Nanobody replacements against a Corynebacterium peptidoglycan DD-metalloendopeptidase family protein

The target is a peptidoglycan DD-metalloendopeptidase family protein from Corynebacterium, possibly a single domain of it: MSEESASTDFPGNYVDPGTRSASPSPVLQGFAPPEQDWLPGHRGVDLDIAIGAPIAAAGSGTVHFAGTVAGTPTISINHDGSLRTTYQPVFARVSAGDHVIAGEIIGTLAPPINGEPGLHWGARTGPKTYINPLDLLDEVIIRLKPWD

The starting nanobody, numbered sequentially along its chain: QVQLQESGGGLVQAGGSLRLSCAASGNIGDDYLNGWYRQAPGKERELVASIEDEDFIYYADSVKGRFTISRDNAKNTVYLQMNSLKPEDTAVYYCAAEEDGFWDDDDSLTGDDFYWGQGTQVTVSS

Co-folded model of the target and the binder:
Amino acid sequence: MSEESASTDFPGNYVDPGTRSASPSPVLQGFAPPEQDWLPGHRGVDLDIAIGAPIAAAGSGTVHFAGTVAGTPTISINHDGSLRTTYQPVFARVSAGDHVIAGEIIGTLAPPINGEPGLHWGARTGPKTYINPLDLLDEVIIRLKPWD
Amino acid sequence: QVQLQESGGGLVQAGGSLRLSCAASGNIGDDYLNGWYRQAPGKERELVASIEDEDFIYYADSVKGRFTISRDNAKNTVYLQMNSLKPEDTAVYYCAAEEDGFWDDDDSLTGDDFYWGQGTQVTVSS
């Protein structure tokens, strides 16, 4: 029997911050990280979510930051597996140190600061190591079970 | 406006240790994201370690378990403790800083927001 190789990206289940499910929001701008850290790029995705809409934590974790960065209301959350997710612009209803679960509403989408519509959603596995946050939605929890 | 100065480089035998320091001066904000890069002759500059906070640290695979990055905010200084050094660690080591909380803001990770030190040579003899 062929056994599926474990393809574990991150522990736990993740959801889209707008749909609160594995079904992704429409993408306004995709993931296009720069080749070098100091070059411009798009280090996350922009999701088509309306101003004032509720924004959910993509996964369970602890709020690392909730406040304003360079004029932009911002939330970041620490998750298991050295993963940190970032949500902007979001008026937070949570504070640093709060524990949240996947799909829990953490704030509301704020008006864009620089005319960039939607929710900018980022995922990092290190301070300068970006991944496509949409890949979190395809996570597979490996069990001792043959491939079907 | 932000100046970074590395120190602690030098010549060391394989298996030895060095501790690099990076002192920041100028009008630095509360939370700069700090990293150590290195560049060996004929190679591209590569990230060795970076720190955003005590819970969010990165190491390149080639240095994991041997190098430790740390930060002393009271001294505006970032350290790289390098143990079990190998000849392949020979390079100029550069300290870098950029605005913290990165934030998929296309302009916040451009070269304008990225500061380099002048570099310190580390040479590991066999």
């Amino acid at each position: 029997m062929s056994e599926e190789s474990a393809s574990t990206d991150f522990p736990g289940n993740y959801v889209d911050p707008g749909t609160r499910s594995a079904s992704p929001s429409p993408v306004l701008q995709g993931f296009a990280p720069p080749e070098q850290d100091w070059l411009p790029g798009h280090r996350g995705v922009d999701l088509d979510i309306a101003i004032g809409a509720p924004i959910a934590a993509a996964g369970s974790g602890t709020v690392h930051f909730a406040g304003t960065v360079a004029g932009t209301p911002t939330i970041s959350i620490n998750h298991d597996g050295s993963l940190r997710t970032t949500y902007q612009p979001v008026f937070a209803r949570v504070s640093a140190g709060d524990h949240v679960i996947a799909g829990e509403i953490i704030g509301t989408l704020a008006p864009p600061i620089n005319g960039e519509p939607g929710l900018h959603w980022g995922a990092r596995t290190g301070p300068k190591t970006y991944i496509n946050p949409l890949d979190l939605l395809d996570e597979v929890i490996i069990r001792l079970k043959p491939w079907d | 406006q932000v100046q970074l100065q590395e120190s602690g480089g030098g010549l060391v035998q394989a298996g030895g240790s060095l501790r690099l320091s990076c002192a920041a001066s100028g009008n630095i904000g509360d939370d700069y994201l700090n990293g150590w890069y290195r560049q060996a002759p004929g190679k591209e500059r590569e990230l060795v370690a970076s720190i955003e906070d005590e819970d969010f640290i990165y190491y390149a695979d080639s240095v994991k378990g041997r190098f430790t990055i740390s930060r002393d905010n009271a001294k505006n200084t970032v350290y790289l403790q390098m143990n079990s050094l190998k000849p392949e660690d020979t390079a100029v080591y550069y300290c870098a800083a950029e605005e913290d909380g990165f934030w998929d803001d296309d302009d916040s990770l451009t070269g304008d927001d990225f500061y380099w030190g002048q570099g310190t040579q580390v040479t590991v003899s066999s």

All structures and changes in binding here come from computation, not measurement.

The first candidate carries D53E and Y58W in CDR2 and F102Y in CDR3. Put simply, it is predicted to stick to the target about as tightly as the starting design. E53 keeps the hydrogen bond to target H64 and salt bridge with R84, while W58 rests more fully on target G126 and T129. Y102 trades a backbone hydrogen bond to target R124 for contacts with H64, F65 and V69, and binder D104 loses its bond to target H120. Gains and losses may cancel, and the starting design remains the incumbent.

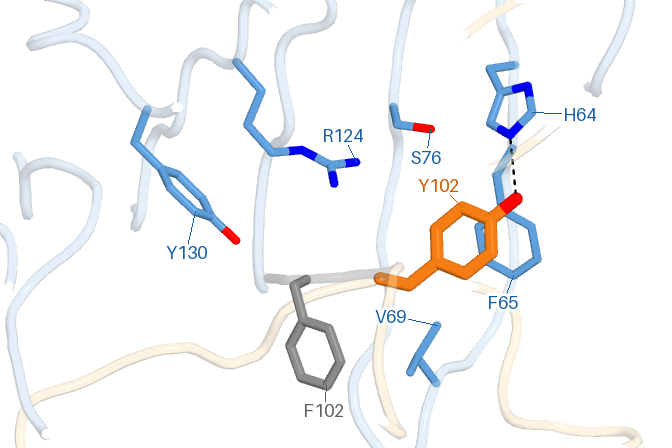
F102Y near target H64, F65, V69 and R124, with the old side chain gray, the new one orange and target residues blue. Dashes in these pictures mark polar contacts in a single prediction; a bond that most other predictions lack is treated as absent in the text.

D104Q, D105R and F114Y all lie in CDR3. Relative to the incumbent, they are predicted to favor complex formation. D105 only grazed the target, whereas R105 forms salt bridges with target D46 and E116 and hydrogen bonds to the backbone of E116, P117 and G118. Y114 still lies against target D37 and W38 and adds a hydrogen bond to K128. These gains plausibly outweigh the contacts lost at binder positions 104 and 33. All three replacements are carried forward.

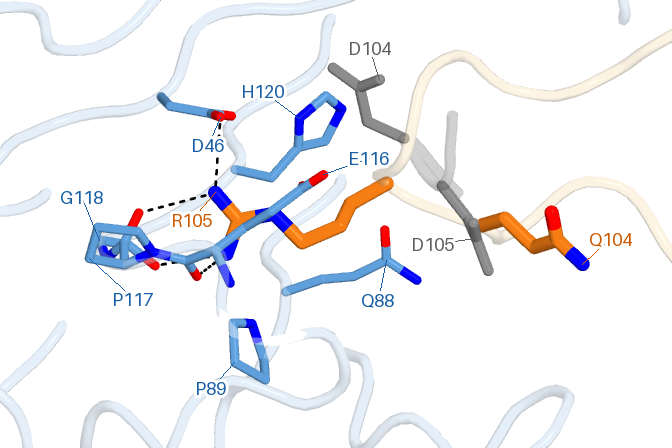
D104Q and D105R near target D46, Q88, E116 and H120, with the old binder laid onto the new pose.

For the variant with D55N, D106S and Y114K, predicted affinity falls relative to the incumbent. N55 makes little contact, and S106 removes a negative charge near target E116. K114 gains a salt bridge with target D37, but gives up the tyrosine's packing on W38 and puts a positive charge beside K128, its former hydrogen-bond partner. An aromatic ring seems better suited to this mixed surface.

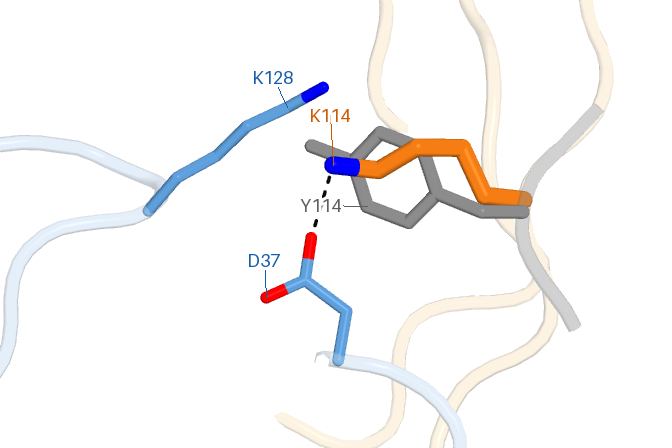
Y114K beside target D37 and K128, with the old binder laid onto the new pose.

Put simply, E52V, W103F and L109F together make the binder stick much less tightly in the model. V52 still touches target P127 but cannot replace the glutamate's salt bridges with R84 and R124, a likely cost. F103 stays on target V69 and T86 without the backbone bond to Q88, and F109 settles on W38. The pose shifts, and binder Y37, L47 and S50 lose packing.

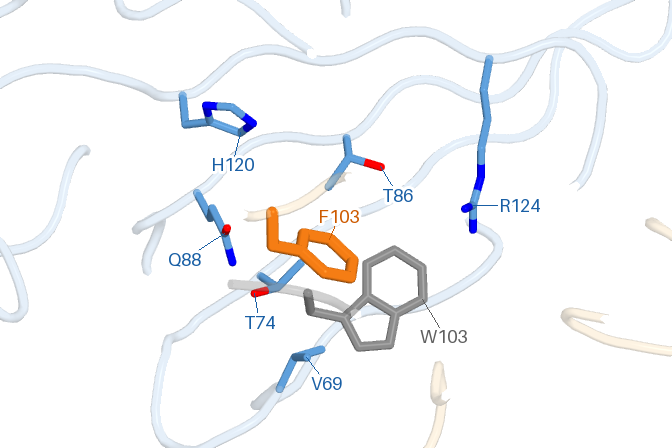
W103F among target V69, T74, T86 and Q88.

Relative to the incumbent, D53L, Y58F, E98D and F102I seem to strongly disfavor complex formation in the prediction. No reliable pose emerges, so only the old contacts offer clues. Leucine cannot reproduce the polar links from binder D53 to target H64 and R84, and the shorter D98 may not reach target K128 as glutamate did.

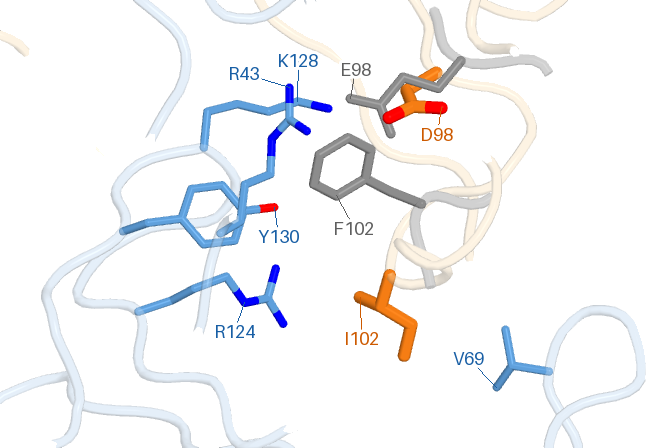
F102I and E98D near target R43, K128 and Y130, with the variant laid onto the earlier design's pose.

For the S50G, E52K, Y58F and L109Y variant, computed affinity falls steeply, and the model cannot place the binder with confidence. Lysine at 52 would face target R84 and R124 with their own charge, while glycine at 50 removes the side chain that met target P127 and K128. The charge reversal is a natural suspect, though it is not tested alone.

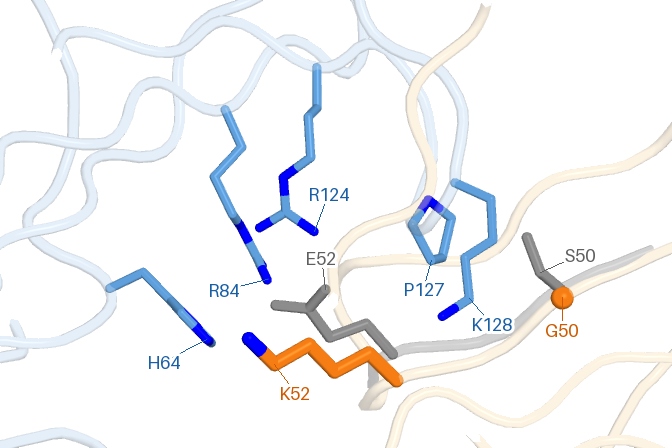
E52K and S50G near target R84, R124, P127 and K128, with the variant laid onto the earlier design's pose.

Put simply, E52Y, F56W and F102Y are expected to make the binder hold the target far more loosely. W56 keeps the phenylalanine's contacts and adds a hydrogen bond to the backbone of target S82, and Y102 bonds to target R124. Binder D55 also picks up target N78 and R84. These additions apparently cannot make up for the salt bridges lost at 52 and for framework Y37 letting go of target D37 and W38.

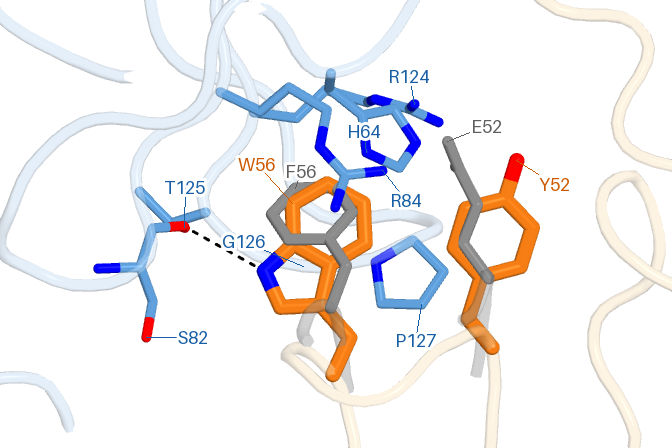
F56W and E52Y near target S82, R84, R124 and P127.

Relative to the incumbent, Y58D, F102I and D107R favor complex formation in the model. D58 hydrogen bonds to target T129, which the tyrosine only brushed. However, I102 has less contact than the phenylalanine had with target R43 and Y130, R107 leaves target G41 and H42 without finding a steady partner, and binder R105 loses its salt bridge with target D46. The contacts do not readily explain the gain. This candidate becomes the incumbent.

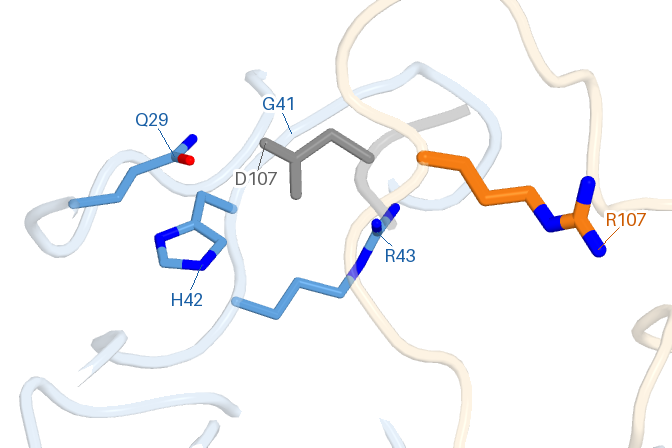
D107R near target G41, H42 and R43.

For the F56S, D100E and D106G variant, predicted affinity drops sharply, and no dependable pose is found. Binder F56 had covered target R84 and the stretch from R124 to P127, a surface too broad for serine. That is probably a greater loss than any at binder D100, which rested on target A70, or D106, which only skimmed target G41 and H42.

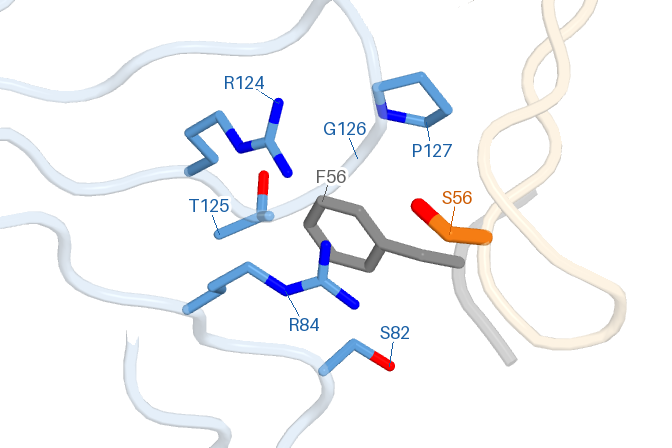
F56S near target R84 and R124 through P127.

Put simply, F56L, D58P, D106T and G111K are predicted to weaken the binder's grip greatly. The pose is again uncertain. Leucine is hydrophobic but lacks the flat face of F56, and proline cannot supply the side-chain hydrogen bond from binder D58 to target T129. Lysine at 111 also adds bulk near target P40. Any of these could contribute.

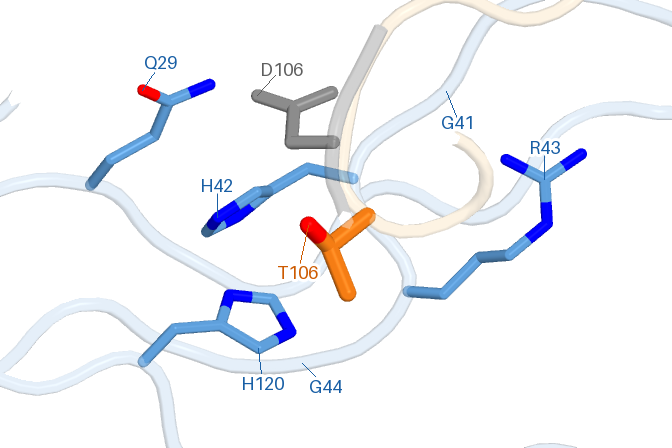
D106T near target G41, H42 and R43, with the variant laid onto the earlier design's pose.

D31N and L33I in CDR1 come with W103R and L109Y in CDR3. Relative to the incumbent, the set is computed to favor complex formation. I33 packs on target P127 and K128, where the leucine had lost steady contact, while N31 and Y109 touch the target only lightly. R103 gives up the tryptophan's broad packing around target V69, and binder D58 loses its bond to target T129. The pose shifts, bringing binder Q104 onto target T86 and Y130 and binder R105 onto H120. The benefit may come from this reseating, and all four replacements are kept.

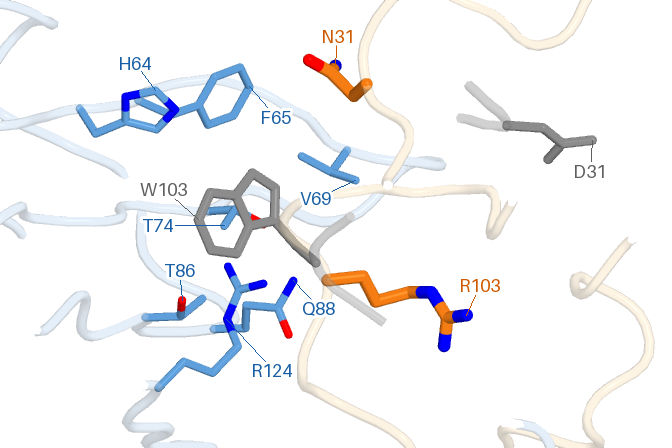
W103R and D31N near target F65, V69, T86 and Q88.

For the E52D, I57T and S108Y variant, modelled affinity falls far below the incumbent's. D52 retains the salt bridges with target R84 and R124, and the other two positions had little contact to lose. Elsewhere, binder E54 gains target H64 and N78, but binder I33, Y37 and F56 lose packing on target P127, K128 and R84, respectively. The shorter acid may disturb its neighbors' fit, though the contacts only partly explain so large a drop.

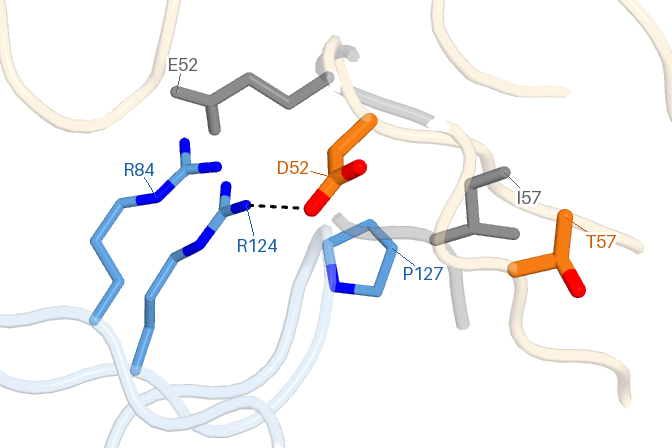
E52D and I57T near target R84, R124 and P127.

Put simply, I33L, G35D, R105H and G111R make the binder stick less tightly in the prediction. L33 packs as the isoleucine did, H105 keeps the backbone bond to target Q88 but leaves H120, and R111 finds no steady partner. D35 forms a salt bridge with target K128, yet binder E98 loses its own and binder Y37 loses packing. Binder R103 pairs with target D37 but sits near the like-charged K128. The added acid seems to displace existing contacts with that lysine.

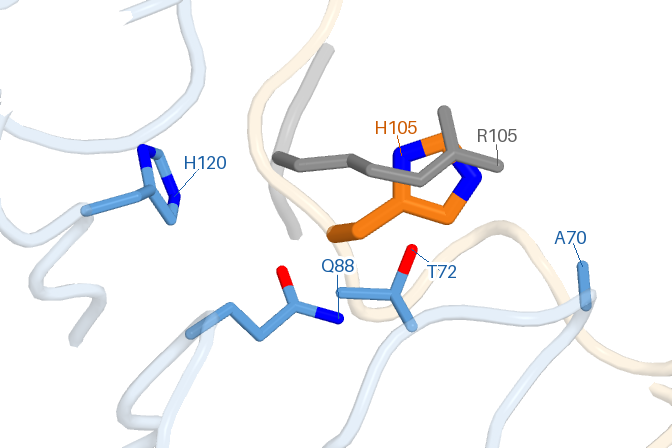
R105H near target Q88 and H120.

Relative to the incumbent, D53E, D58Y, R107T and Y109R are predicted to strongly disfavor complex formation. E53 preserves the links to target H64 and R84, and Y58 makes only glancing contact. In the incumbent's pose, binder R107 forms a salt bridge with target D46 and lies against E116, and threonine loses both. R109 bonds to the backbone of target D37 but crowds the positive R43. Moving an arginine from an acidic site to a basic one plausibly accounts for much of the loss.

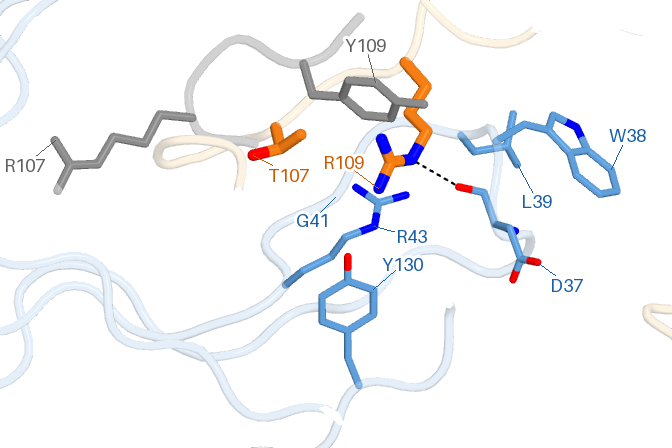
R107T and Y109R near target D37, G41 and R43, with the old binder laid onto the new pose.

For the S50F, D53L, F56W and D100V variant, expected affinity falls a long way. F50 and W56 meet the same target residues as their predecessors, and V100 remains peripheral. L53, however, loses the bonds to target H64 and R84. Binder I33 also leaves target P127 and K128, and binder Y37 loses its hydrogen bond to target D37, suggesting that the larger rings may push neighbors away.

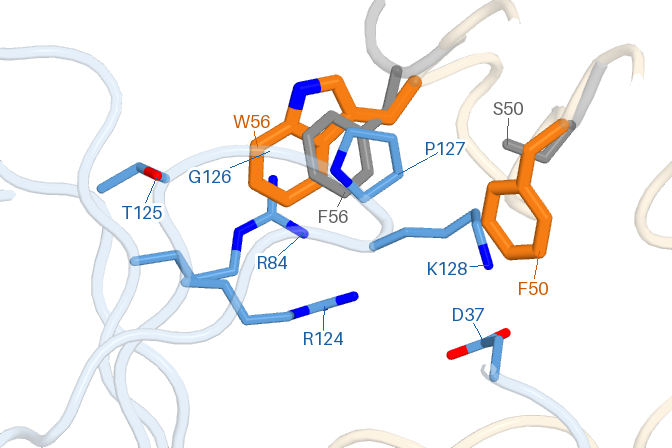
F56W and S50F near target R84, P127 and K128, with the old binder laid onto the new pose.

Put simply, F56I, R107L and G111A are modelled as making the binder stick far less tightly. There is no trustworthy pose to inspect. Isoleucine removes the ring lying over target R124 through P127, and leucine cannot pair with target D46 as R107 did. Either seems more consequential than a methyl group at 111, where the glycine only grazed target W38.

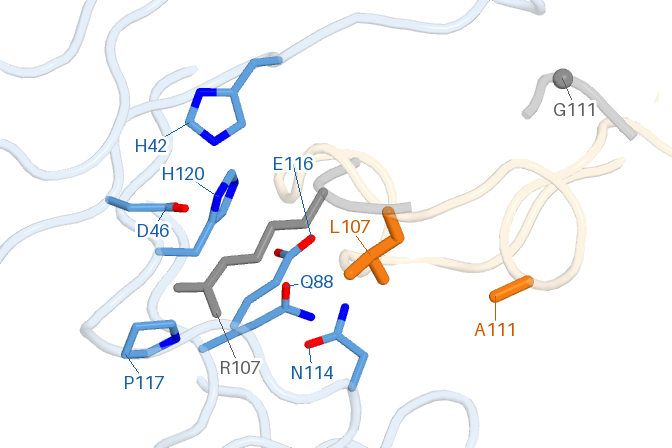
R107L and G111A near target H42, D46 and E116.

Relative to the incumbent, F56S, E99N and D100E greatly disfavor complex formation in the model. S56 keeps only faint contact with target R84, G126 and P127. Binder positions 99 and 100 contribute little contact before or after, so the missing ring is the likeliest cause, although binder R103 also comes close to the like-charged target K128.

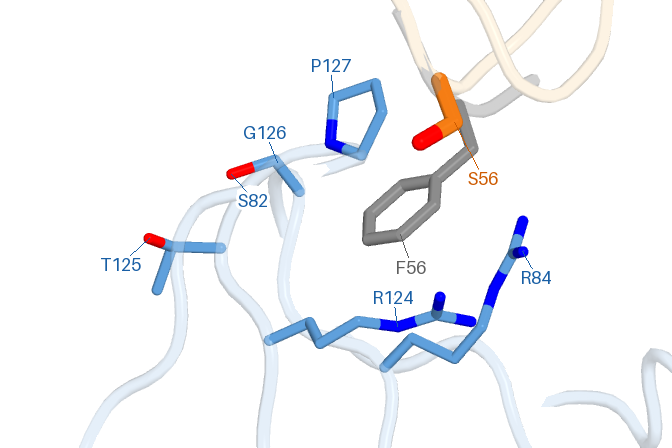
F56S beside target R84, G126 and P127.

For the S50R, F56L, D58S and R105V variant, predicted affinity falls heavily, with no convincing pose. Arginine at 50 would put a long, positive side chain against target P127 and K128. The candidate also removes the ring at 56, the aspartate resting on target G126 and the arginine packed on target H120, so the causes cannot be separated.

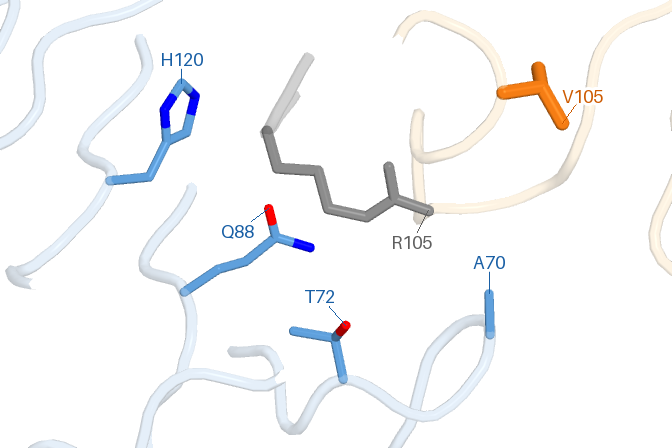
R105V near target Q88 and H120, with the variant laid onto the earlier design's pose.

The best design overall carries D31N, L33I, Y58D, F102I, W103R, D104Q, D105R, D107R, L109Y and F114Y. It has a confidently modelled interface and is predicted to bind far better than the starting design. Its sequence is: QVQLQESGGGLVQAGGSLRLSCAASGNIGDNYINGWYRQAPGKERELVASIEDEDFIDYADSVKGRFTISRDNAKNTVYLQMNSLKPEDTAVYYCAAEEDGIRQRDRSYTGDDYYWGQGTQVTVSS

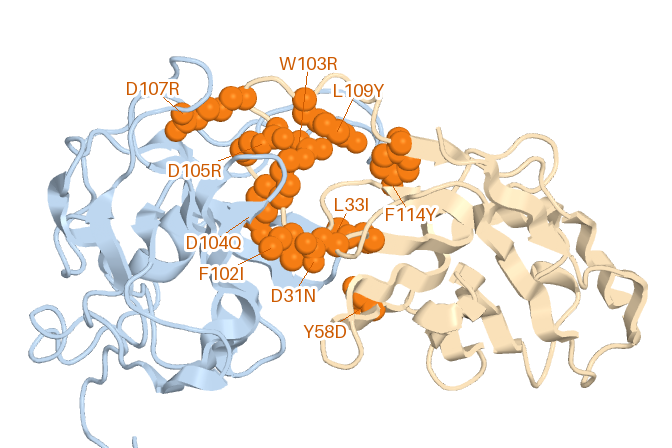
The whole final complex, with the target pale blue, the binder pale orange and side chains that differ from the start as orange spheres.

Because replacements come in groups, the preferences at single positions are inferences. The predictions favor a CDR2 that meets target R84, R124 and H64 with the acids E52 and D53, and covers R124 through P127 with F56. Every candidate that changes 52 or 56 fares far worse in the model, even with aspartate or tryptophan, while glutamate appears tolerable at 53. Around target D37, W38, P127 and K128, they favor packing from binder I33, L47 and a small S50, aromatic rings at Y37, Y114 and W116, and the salt bridge from E98.

In CDR3, the predictions favor binder I102 on target F65 and V69, Q104 bonded to target T86, R105 at target Q88 and H120, D106 paired with target R43, and R107 reaching target D46 and E116. They disfavor stripping the acids from CDR2 positions 52 and 53, losing the ring at 56, and adding positive charge directly against target R43, R84, R124 or K128. A new contact seems to be of little value when it dislodges those already in place.